# Designing a minibinder for a Wohlfahrtiimonas chorismate–pyruvate lyase family protein

Target sequence: MNHKDWYSAQSLKQLLEDYDYDRKQYQPLLSVQSLTQGLEMLNPNFSVELLQLSENFLPNYDNSLAEQLLHGQRCFSRRVILKLDNIPVIWAESLCDIDSFFWRNYLNCGTQSLGRKLFSGNMIDRTEFSYKMFDLESLPFELPESSYGFKSLIARQSTFIYQGENLCLTEWYLPNLRRFFSD

Starting minibinder: SMELDFMIEFLFDLMAAENDDDMIKAEDVKKAVKKYKKENKEMEKVADEFLEGKESVDKDEFMELFERFKEVVGEDNLKTILREASRDYLQ

The two are predicted to dock like this:
């Protein structure tokens, strides 16, 4: 079991300490509901690069929410890089079932942030975040640049739920995010 | 507004990040108010009244305090203060 290596929000502070992440700098961005809005507080020059928006096979890394909640061997995926000052700081992936009309239509909104497009009504629920440390070799993407001494990258994961249809969101915090924090 | 609520909550999380109890000491809130709005005595008065008798505040109390700040300085001015404070705490 698992441990699966996905940890609850109650374990986040200890997880950060165990991997030598600075709690003061990282915990607010790991806990914030809208990562886009949190990044914009760091630096107003925020942008999104769309990497993929298509049907695809389920990813072959340990994404325990997608394996539990999505059906079949294929999904609809959106993969983006979030940038500050044109520097990659977050790699993000949203997955839904191929037959999820709501989430596929929602994800076809181009390069806009998911957080800005979510309805404020009571019809969309969101699970609490869970957290995992990914060894660099376990990442589902190539780092855009050097790891800068990081041995593992933290990711957070949550699910949005609309009338039983799931959108699994995973966000990896890239090494260059640290450049936007003070000492 | 929803944007204002986000900014207030984010500042709380920044100020409480090193604390294990998810609280901010009242004296730290008073220091921050003095620092970011040095000539606005209305915010200091609101903070002094709200924080009287409290050793610390949780997130709900912090949100309530900032709703009172909004009433005396207006939403646009409060957003400017929140951006400045949040960037300083991140640095």
């Amino acid at each position: 079991m698992n441990h699966k290596d996905w940890y609850s929000a109650q374990s986040l502070k200890q997880l950060l300490e165990d991997y030598d992440y600075d709690r003061k700098q990282y915990q607010p961005l790991l806990s914030v509901q809208s990562l886009t809005q949190g990044l914009e507080m760091l630096n107003p020059n925020f942008s999104v690069e769309l990497l993929q928006l298509s049907e695809n096979f389920l990813p072959n890394y340990d994404n325990s929410l997608a394996e539990q909640l999505l059906h079949g061997q294929r999904c609809f995926s959106r993969r983006v890089i979030l940038k500050l000052d044109n520097i990659p700081v977050i790699w993000a992936e949203s997955l839904c079932d191929i037959d999820s009309f709501f989430w596929r239509n929602y994800l076809n909104c181009g390069t806009q942030s998911l957080g800005r497009k979510l309805f404020s009504g009571n019809m969309i629920d969101r699970t609490e975040f869970s957290y995992k440390m990914f060894d660099l070799e376990s990442l589902p993407f190539e780092l855009p640049e050097s790891s800068y001494g990081f041995k593992s990258l933290i990711a957070r994961q949550s699910t949005f739920i609309y009338q039983g249809e799931n959108l699994c969101l995973t966000e990896w915090y890239l090494p260059n995010l640290r450049r936007f924090f003070s000492d | 507004s929803m944007e204002l609520d986000f900014m207030i909550e984010f500042l709380f999380d920044l100020m409480a990040a090193e604390n294990d109890d998810d609280m901010i000491k009242a004296e730290d809130v008073k220091k921050a108010v003095k620092k970011y709005k040095k000539e606005n005595k209305e915010m200091e008065k609101v903070a002094d009244e709200f924080l009287e008798g409290k050793e610390s505040v949780d997130k709900d109390e912090f949100m309530e305090l900032f709703e009172r700040f909004k009433e005396v300085v207006g939403e646009d001015n409060l957003k400017t203060i929140l951006r400045e404070a949040s960037r300083d705490y991140l640095q």

All structures and outcomes here come from computational prediction, and real binding may differ.

## Binder helices 1 and 5 and position 20

Variant 1 is Phe6Leu + Asp20Arg + Leu90Lys. The starting design has no reliable pose, so the old residues have no known contacts. Does this variant grip the target more tightly?

Result: Seemingly not; its predicted grip loosens. No dependable pose emerges to explain why.

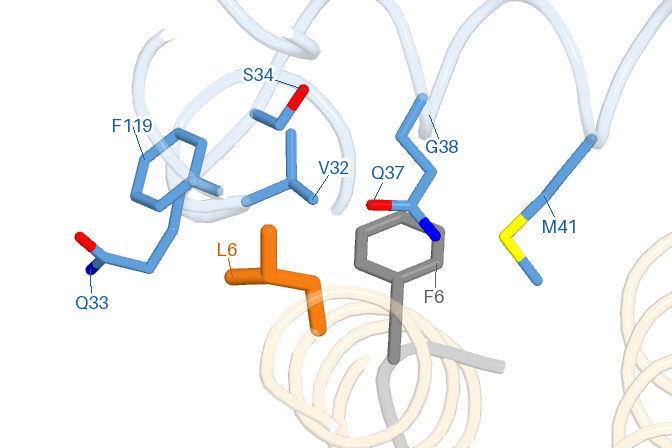
Phe6Leu with target Gln33, Ser34, Gln37 and Phe119; old side chains are gray, new ones orange and target residues blue. In every panel, a dashed line is a polar contact in that particular model; the text counts only contacts that most of the models share.

Variant 2, Phe6Asp + Met7Phe + Glu18Gln + Tyr89Ser, also alters the starting design. Would dropping it mean missing a better binder?

Result: No, predicted binding declines. Its placement remains uncertain, leaving no contacts to interpret.

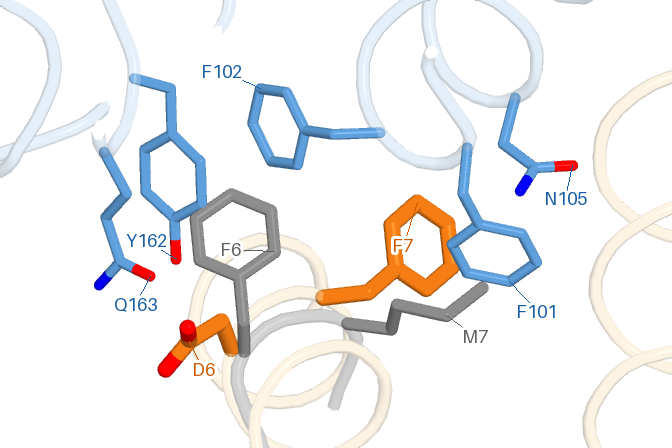
Phe6Asp + Met7Phe with target Phe101, Phe102 and Tyr162, the old binder overlaid on the new pose.

Variant 3 is Asp20Thr + Leu82Lys, again at positions without established contacts. Does it make the association less stable?

Result: Yes, modelled stability falls, for no visible reason. The starting design remains the current lead.

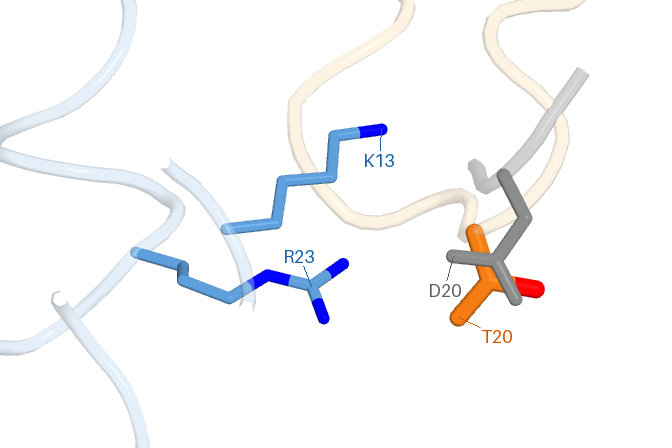
Asp20Thr with target Lys13 and Arg23.

Variant 4 is Phe6Ile + Met7Ile + Asp20Tyr + Ser86Leu, on the same unplaced binder. Does it hold on more tightly?

Result: Seemingly yes; predicted binding improves, and it becomes the current lead. A credible pose appears, with Ile6 against target Gln37, Ile7 against target Met41 and Leu86 grazing that methionine. Tyr20 lies against target Lys13 and Arg23 and hydrogen-bonds to target Glu17 and Arg23. Nonpolar packing and a polar aromatic anchor plausibly cooperate, but no replacement can be credited alone.

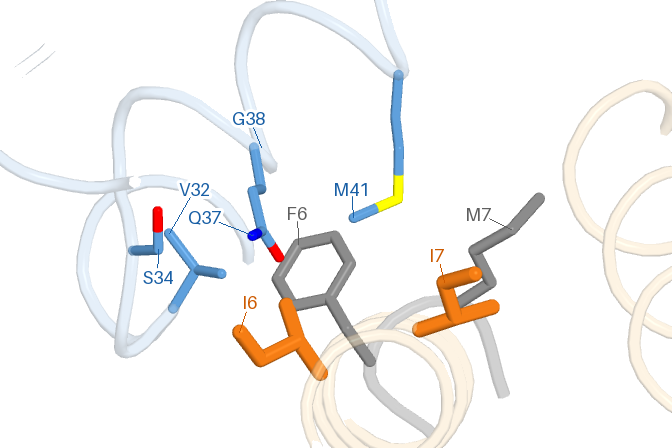
Phe6Ile + Met7Ile with target Gln37, Gly38 and Met41.

## Along helix 1 and the following loop

Variant 5 is Glu9Gln + Asp13Asn + Leu14Asp + Asp22Gln. Binder Glu9 brushes target Gln33, Asp13 and Leu14 rest on target Pro28, and Asp22 forms a salt bridge with target Lys13. Would discarding it cost a better binder?

Result: No, predicted binding drops sharply and the pose becomes unreliable. Placing a charge against proline or losing the salt bridge could be responsible.

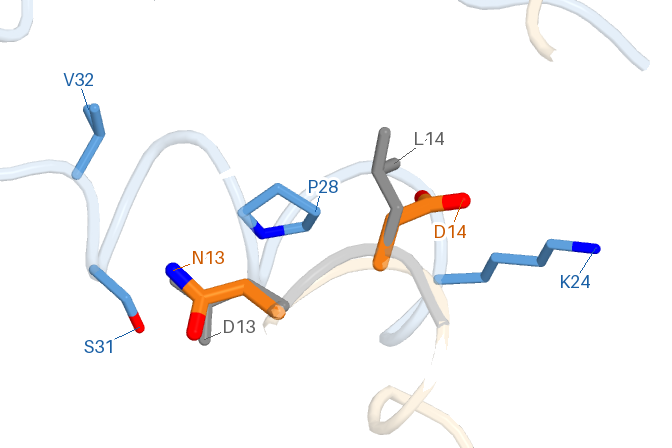
Asp13Asn + Leu14Asp, overlaid on the earlier pose, with target Pro28, Ser31 and Val32.

Variant 6 is Met2Leu + Glu3Val + Ala16Gln + Glu18Asn. Met2 contacts target Phe119 and Glu3 grazes target Gln37, while Ala16 and Glu18 make backbone hydrogen bonds with target Lys13 and Arg23, respectively. Is the association destabilized?

Result: Yes, greatly, in the prediction. No trustworthy pose survives, and the old contacts single out no cause.

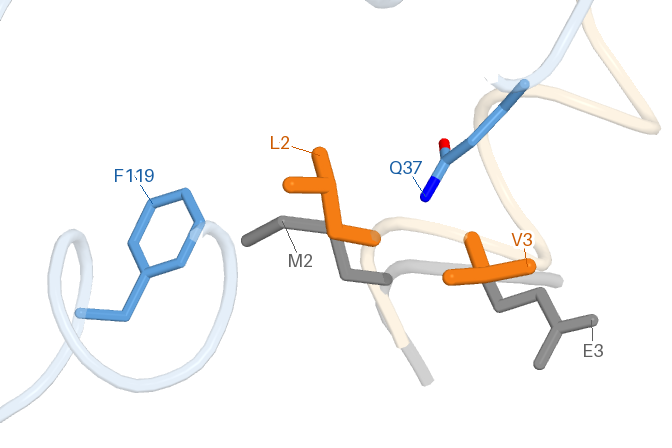
Met2Leu + Glu3Val with target Gln37 and Phe119.

Variant 7 is Glu3Arg + Ala17Gly + Glu18Gln + Asp22Lys. Ala17 touches target Lys24; the three acids contact target Gln37, Arg23 and Lys13, as above. Does the grip tighten?

Result: Seemingly not; the predicted grip is far looser, with no settled pose. Lys22 may repel target Lys13, and glycine may weaken the helix.

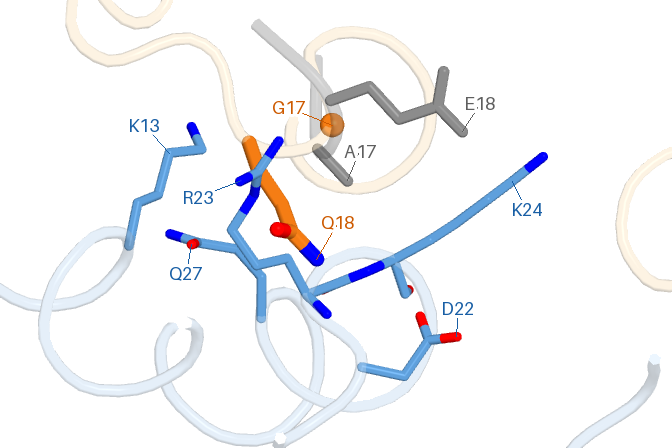
Glu18Gln + Ala17Gly, overlaid on the earlier pose, with target Arg23, Lys24 and Gln27.

Variant 8 is Glu18Trp alone, at the residue sharing a backbone hydrogen bond with target Arg23. Would skipping it mean missing a better binder?

Result: No, predicted binding falls steeply and the pose is lost. A backbone bond hardly explains this. Perhaps the negative charge suits target Arg23 and Lys24, or tryptophan is too bulky.

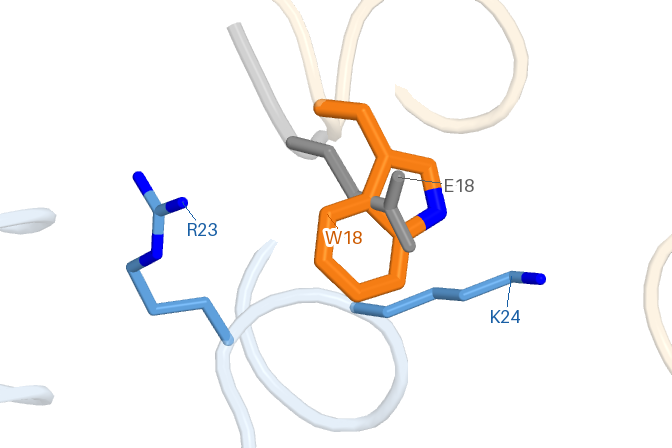
Glu18Trp with target Arg23 and Lys24.

Variant 9 is Leu14Asp + Tyr20Arg. Leu14 covers target Pro28, and Tyr20 engages target Lys13, Glu17 and Arg23. Does the complex become less stable?

Result: Yes, modelled stability falls greatly, leaving no convincing pose. Aspartate probably suits the proline poorly, while arginine brings positive charge toward two basic residues. Either could suffice.

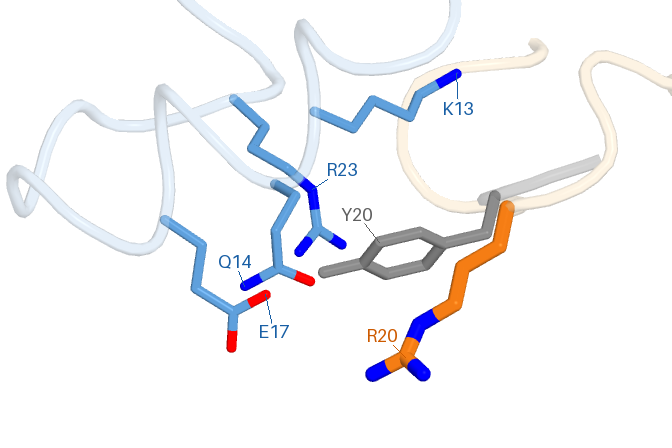
Tyr20Arg, overlaid on the earlier pose, with target Lys13, Glu17 and Arg23.

Variant 10 is Met2Ala + Ala17Lys + Glu18Leu + Leu90Phe. The first three positions meet target Phe119, Lys24 and Arg23, respectively; Leu90 touches target Met41 and has a backbone hydrogen bond with target Ser182. Is the hold tighter?

Result: Seemingly not; the predicted hold is much weaker and the placement uncertain. Adding lysine and removing glutamate beside a basic patch may be to blame.

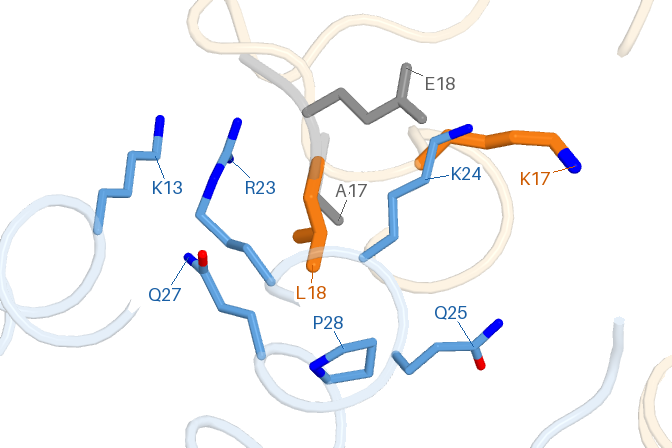
Glu18Leu + Ala17Lys with target Arg23, Lys24 and Pro28.

Variant 11 is Met2Gln + Ala16Leu + Glu18Arg, altering residues that contact target Phe119, Lys13 and Arg23, respectively. Would leaving it out forfeit a better binder?

Result: No, predicted binding is far poorer, without a reliable pose. Charge reversal at position 18 is a plausible cause, though not isolated. Variant 4 remains the current lead.

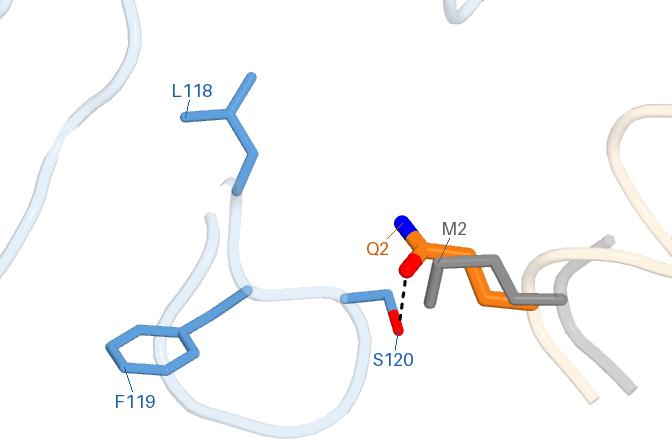
Met2Gln with target Leu118, Phe119 and Ser120.

## The face opposite target Met41 and Pro28

Variant 12 is Ile7Trp. Binder Ile7 sits against target Met41. Does this replacement destabilize the association?

Result: No, the association is predicted to become more stable, making this the current lead. Trp7 keeps the methionine contact and hydrogen-bonds to target Gln37. Ile6 gains target Gln33 and Ser34, and Phe10 gains target Gly38, although Tyr20 loses its hydrogen bond to target Arg23. The broad indole ring likely seats the helix more snugly.

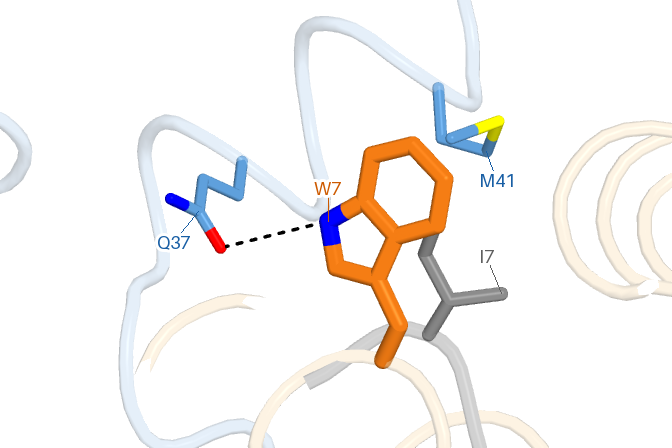
Ile7Trp with target Gln37 and Met41.

Variant 13 is Met2Thr + Asp13Leu. Met2 touches target Phe119, and Asp13 touches target Pro28. Does the binder hold on more tightly?

Result: Seemingly yes; predicted binding improves, and both replacements enter the current lead. Thr2 retains target Phe119, while Leu13 spans target Pro28, Ser31 and Val32. This largely nonpolar patch probably prefers leucine to a charge, though the two changes are untested separately. Ile6 loses target Gln33, and the backbone bonds of binder Glu18 and Asn19 disappear.

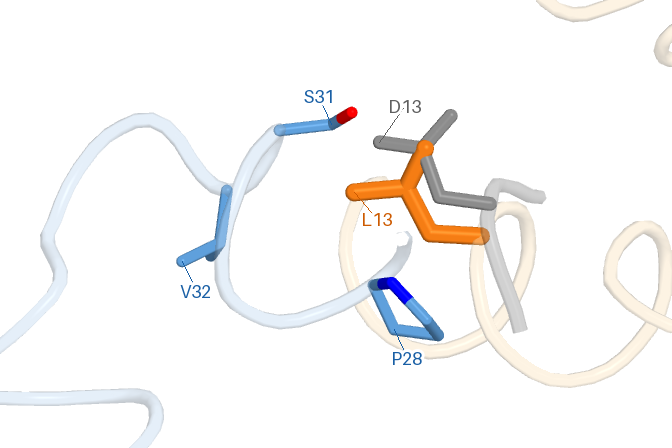
Asp13Leu with target Pro28, Ser31 and Val32.

Variant 14 is Glu3Ile + Ile6Leu + Ala17Lys + Asp22Ser. Glu3 and Asp22 form salt bridges with target Arg116 and Lys13, respectively. Ile6 contacts target Ser34, Gln37 and Phe119; Ala17 touches target Lys24 and Pro28, with a backbone bond to target Arg23. Would dropping it mean missing a better binder?

Result: No, predicted binding declines steeply and no firm pose remains. Removing both salt bridges while adding lysine near target Lys24 probably spoils the charge match.

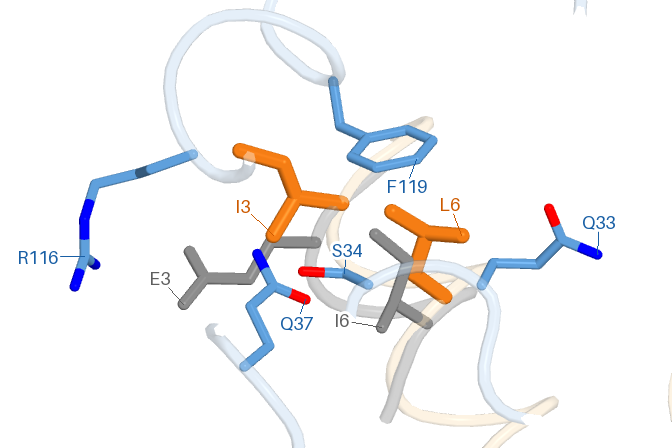
Ile6Leu + Glu3Ile with target Gln37, Arg116 and Phe119.

Variant 15 is Leu13Val, at the residue covering target Pro28, Ser31 and Val32. Is the association less stable?

Result: Yes, much less so in the model. Val13 keeps target Pro28 and Ser31 but misses Val32, and the returning backbone bonds of binder Glu18 and Asn19 do not compensate. Leucine's reach seems important, and valine is also less favorable in helices.

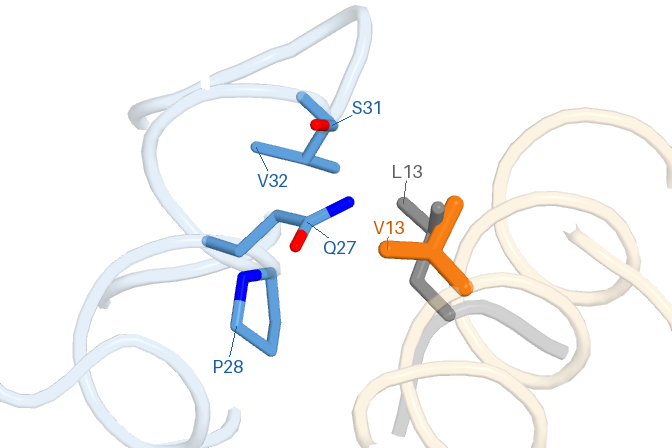
Leu13Val with target Pro28, Ser31 and Val32.

Variant 16 is Ile6Tyr + Ala17Val + Leu90Val. Ile6 and Ala17 have the contacts given for variant 14; Leu90 touches target Met41 and Leu42, with a backbone bond to target Ser182. Does the grip tighten?

Result: Seemingly yes; the predicted grip improves, and this becomes the current lead. Tyr6 adds target Gln33 and Val17 adds target Gln27, while Val90 gives up target Leu42 and Glu18 stops packing against target Lys24. Wider coverage along helix 1 may outweigh these losses, but individual contributions are unknown.

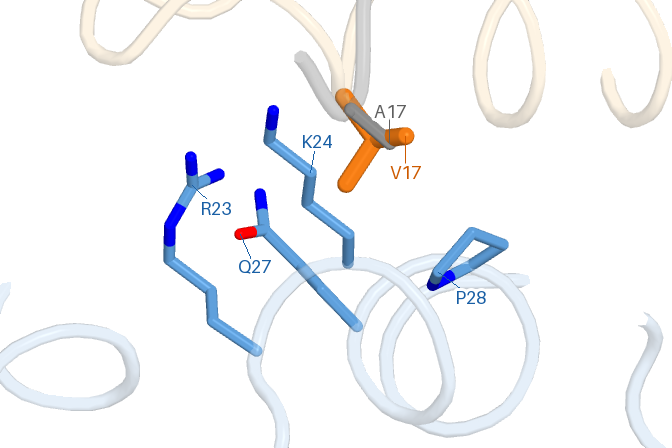
Ala17Val with target Arg23, Lys24, Gln27 and Pro28.

Variant 17 is Thr2Glu + Trp7Arg + Glu9Gln + Leu13Val. Thr2 meets target Phe119, Trp7 meets target Met41, Glu9 hydrogen-bonds to the backbone of target Gln33, and Leu13 spans target Pro28, Ser31 and Val32. Would omitting it cost a better binder?

Result: No, predicted binding is far weaker, with no dependable pose. Leu13Val is already harmful alone, and charges facing nonpolar residues probably add to the damage.

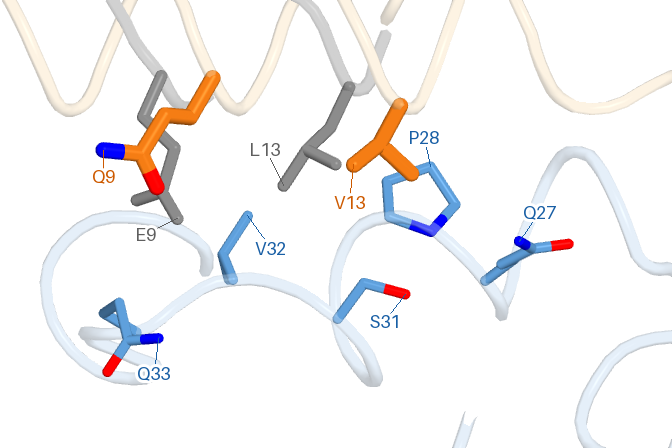
Leu13Val + Glu9Gln with target Pro28, Val32 and Gln33.

## The whole interface

The best design is variant 16, which accumulates the replacements of variants 4, 12, 13 and 16. It has a confidently modelled interface and is predicted to bind far better than the start.

Final sequence: STELDYWIEFLFLLMAVENYDDMIKAEDVKKAVKKYKKENKEMEKVADEFLEGKESVDKDEFMELFERFKEVVGEDNLKTILREALRDYVQ

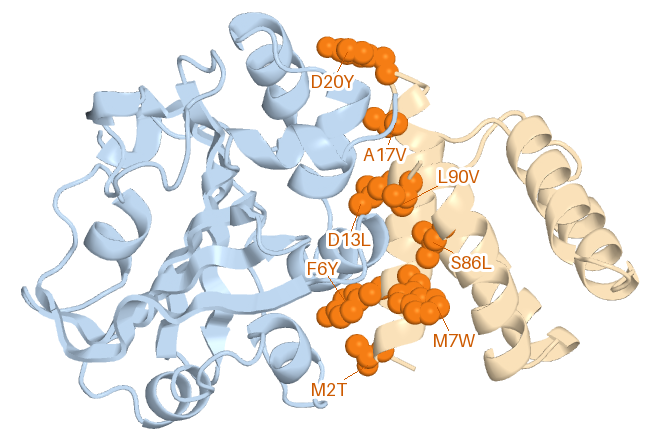
The final complex, with the target pale blue, the binder pale orange and side chains differing from the start as orange spheres.

The predictions favor a largely nonpolar face on helix 1. Binder Tyr6 spreads over target Gln33, Ser34, Gln37 and Phe119, and Thr2 also touches that phenylalanine. Trp7, Phe10, Leu86 and Val90 gather around target Met41, while Phe10, Leu13, Leu14 and Val17 cover target Pro28. Single replacements give the firmest evidence: a large aromatic at position 7, leucine rather than valine at 13, and glutamate rather than tryptophan at 18.

Toward the loop, the predictions favor acids and a polar aromatic. Binder Glu18 and Asp22 form salt bridges with target Lys24 and Lys13, respectively, and Tyr20 hydrogen-bonds to target Glu17. They disfavor shortening Leu13 or removing those acids and, on evidence from combined replacements only, putting charge at positions 7 or 14 or basic side chains at 17, 18, 20 or 22.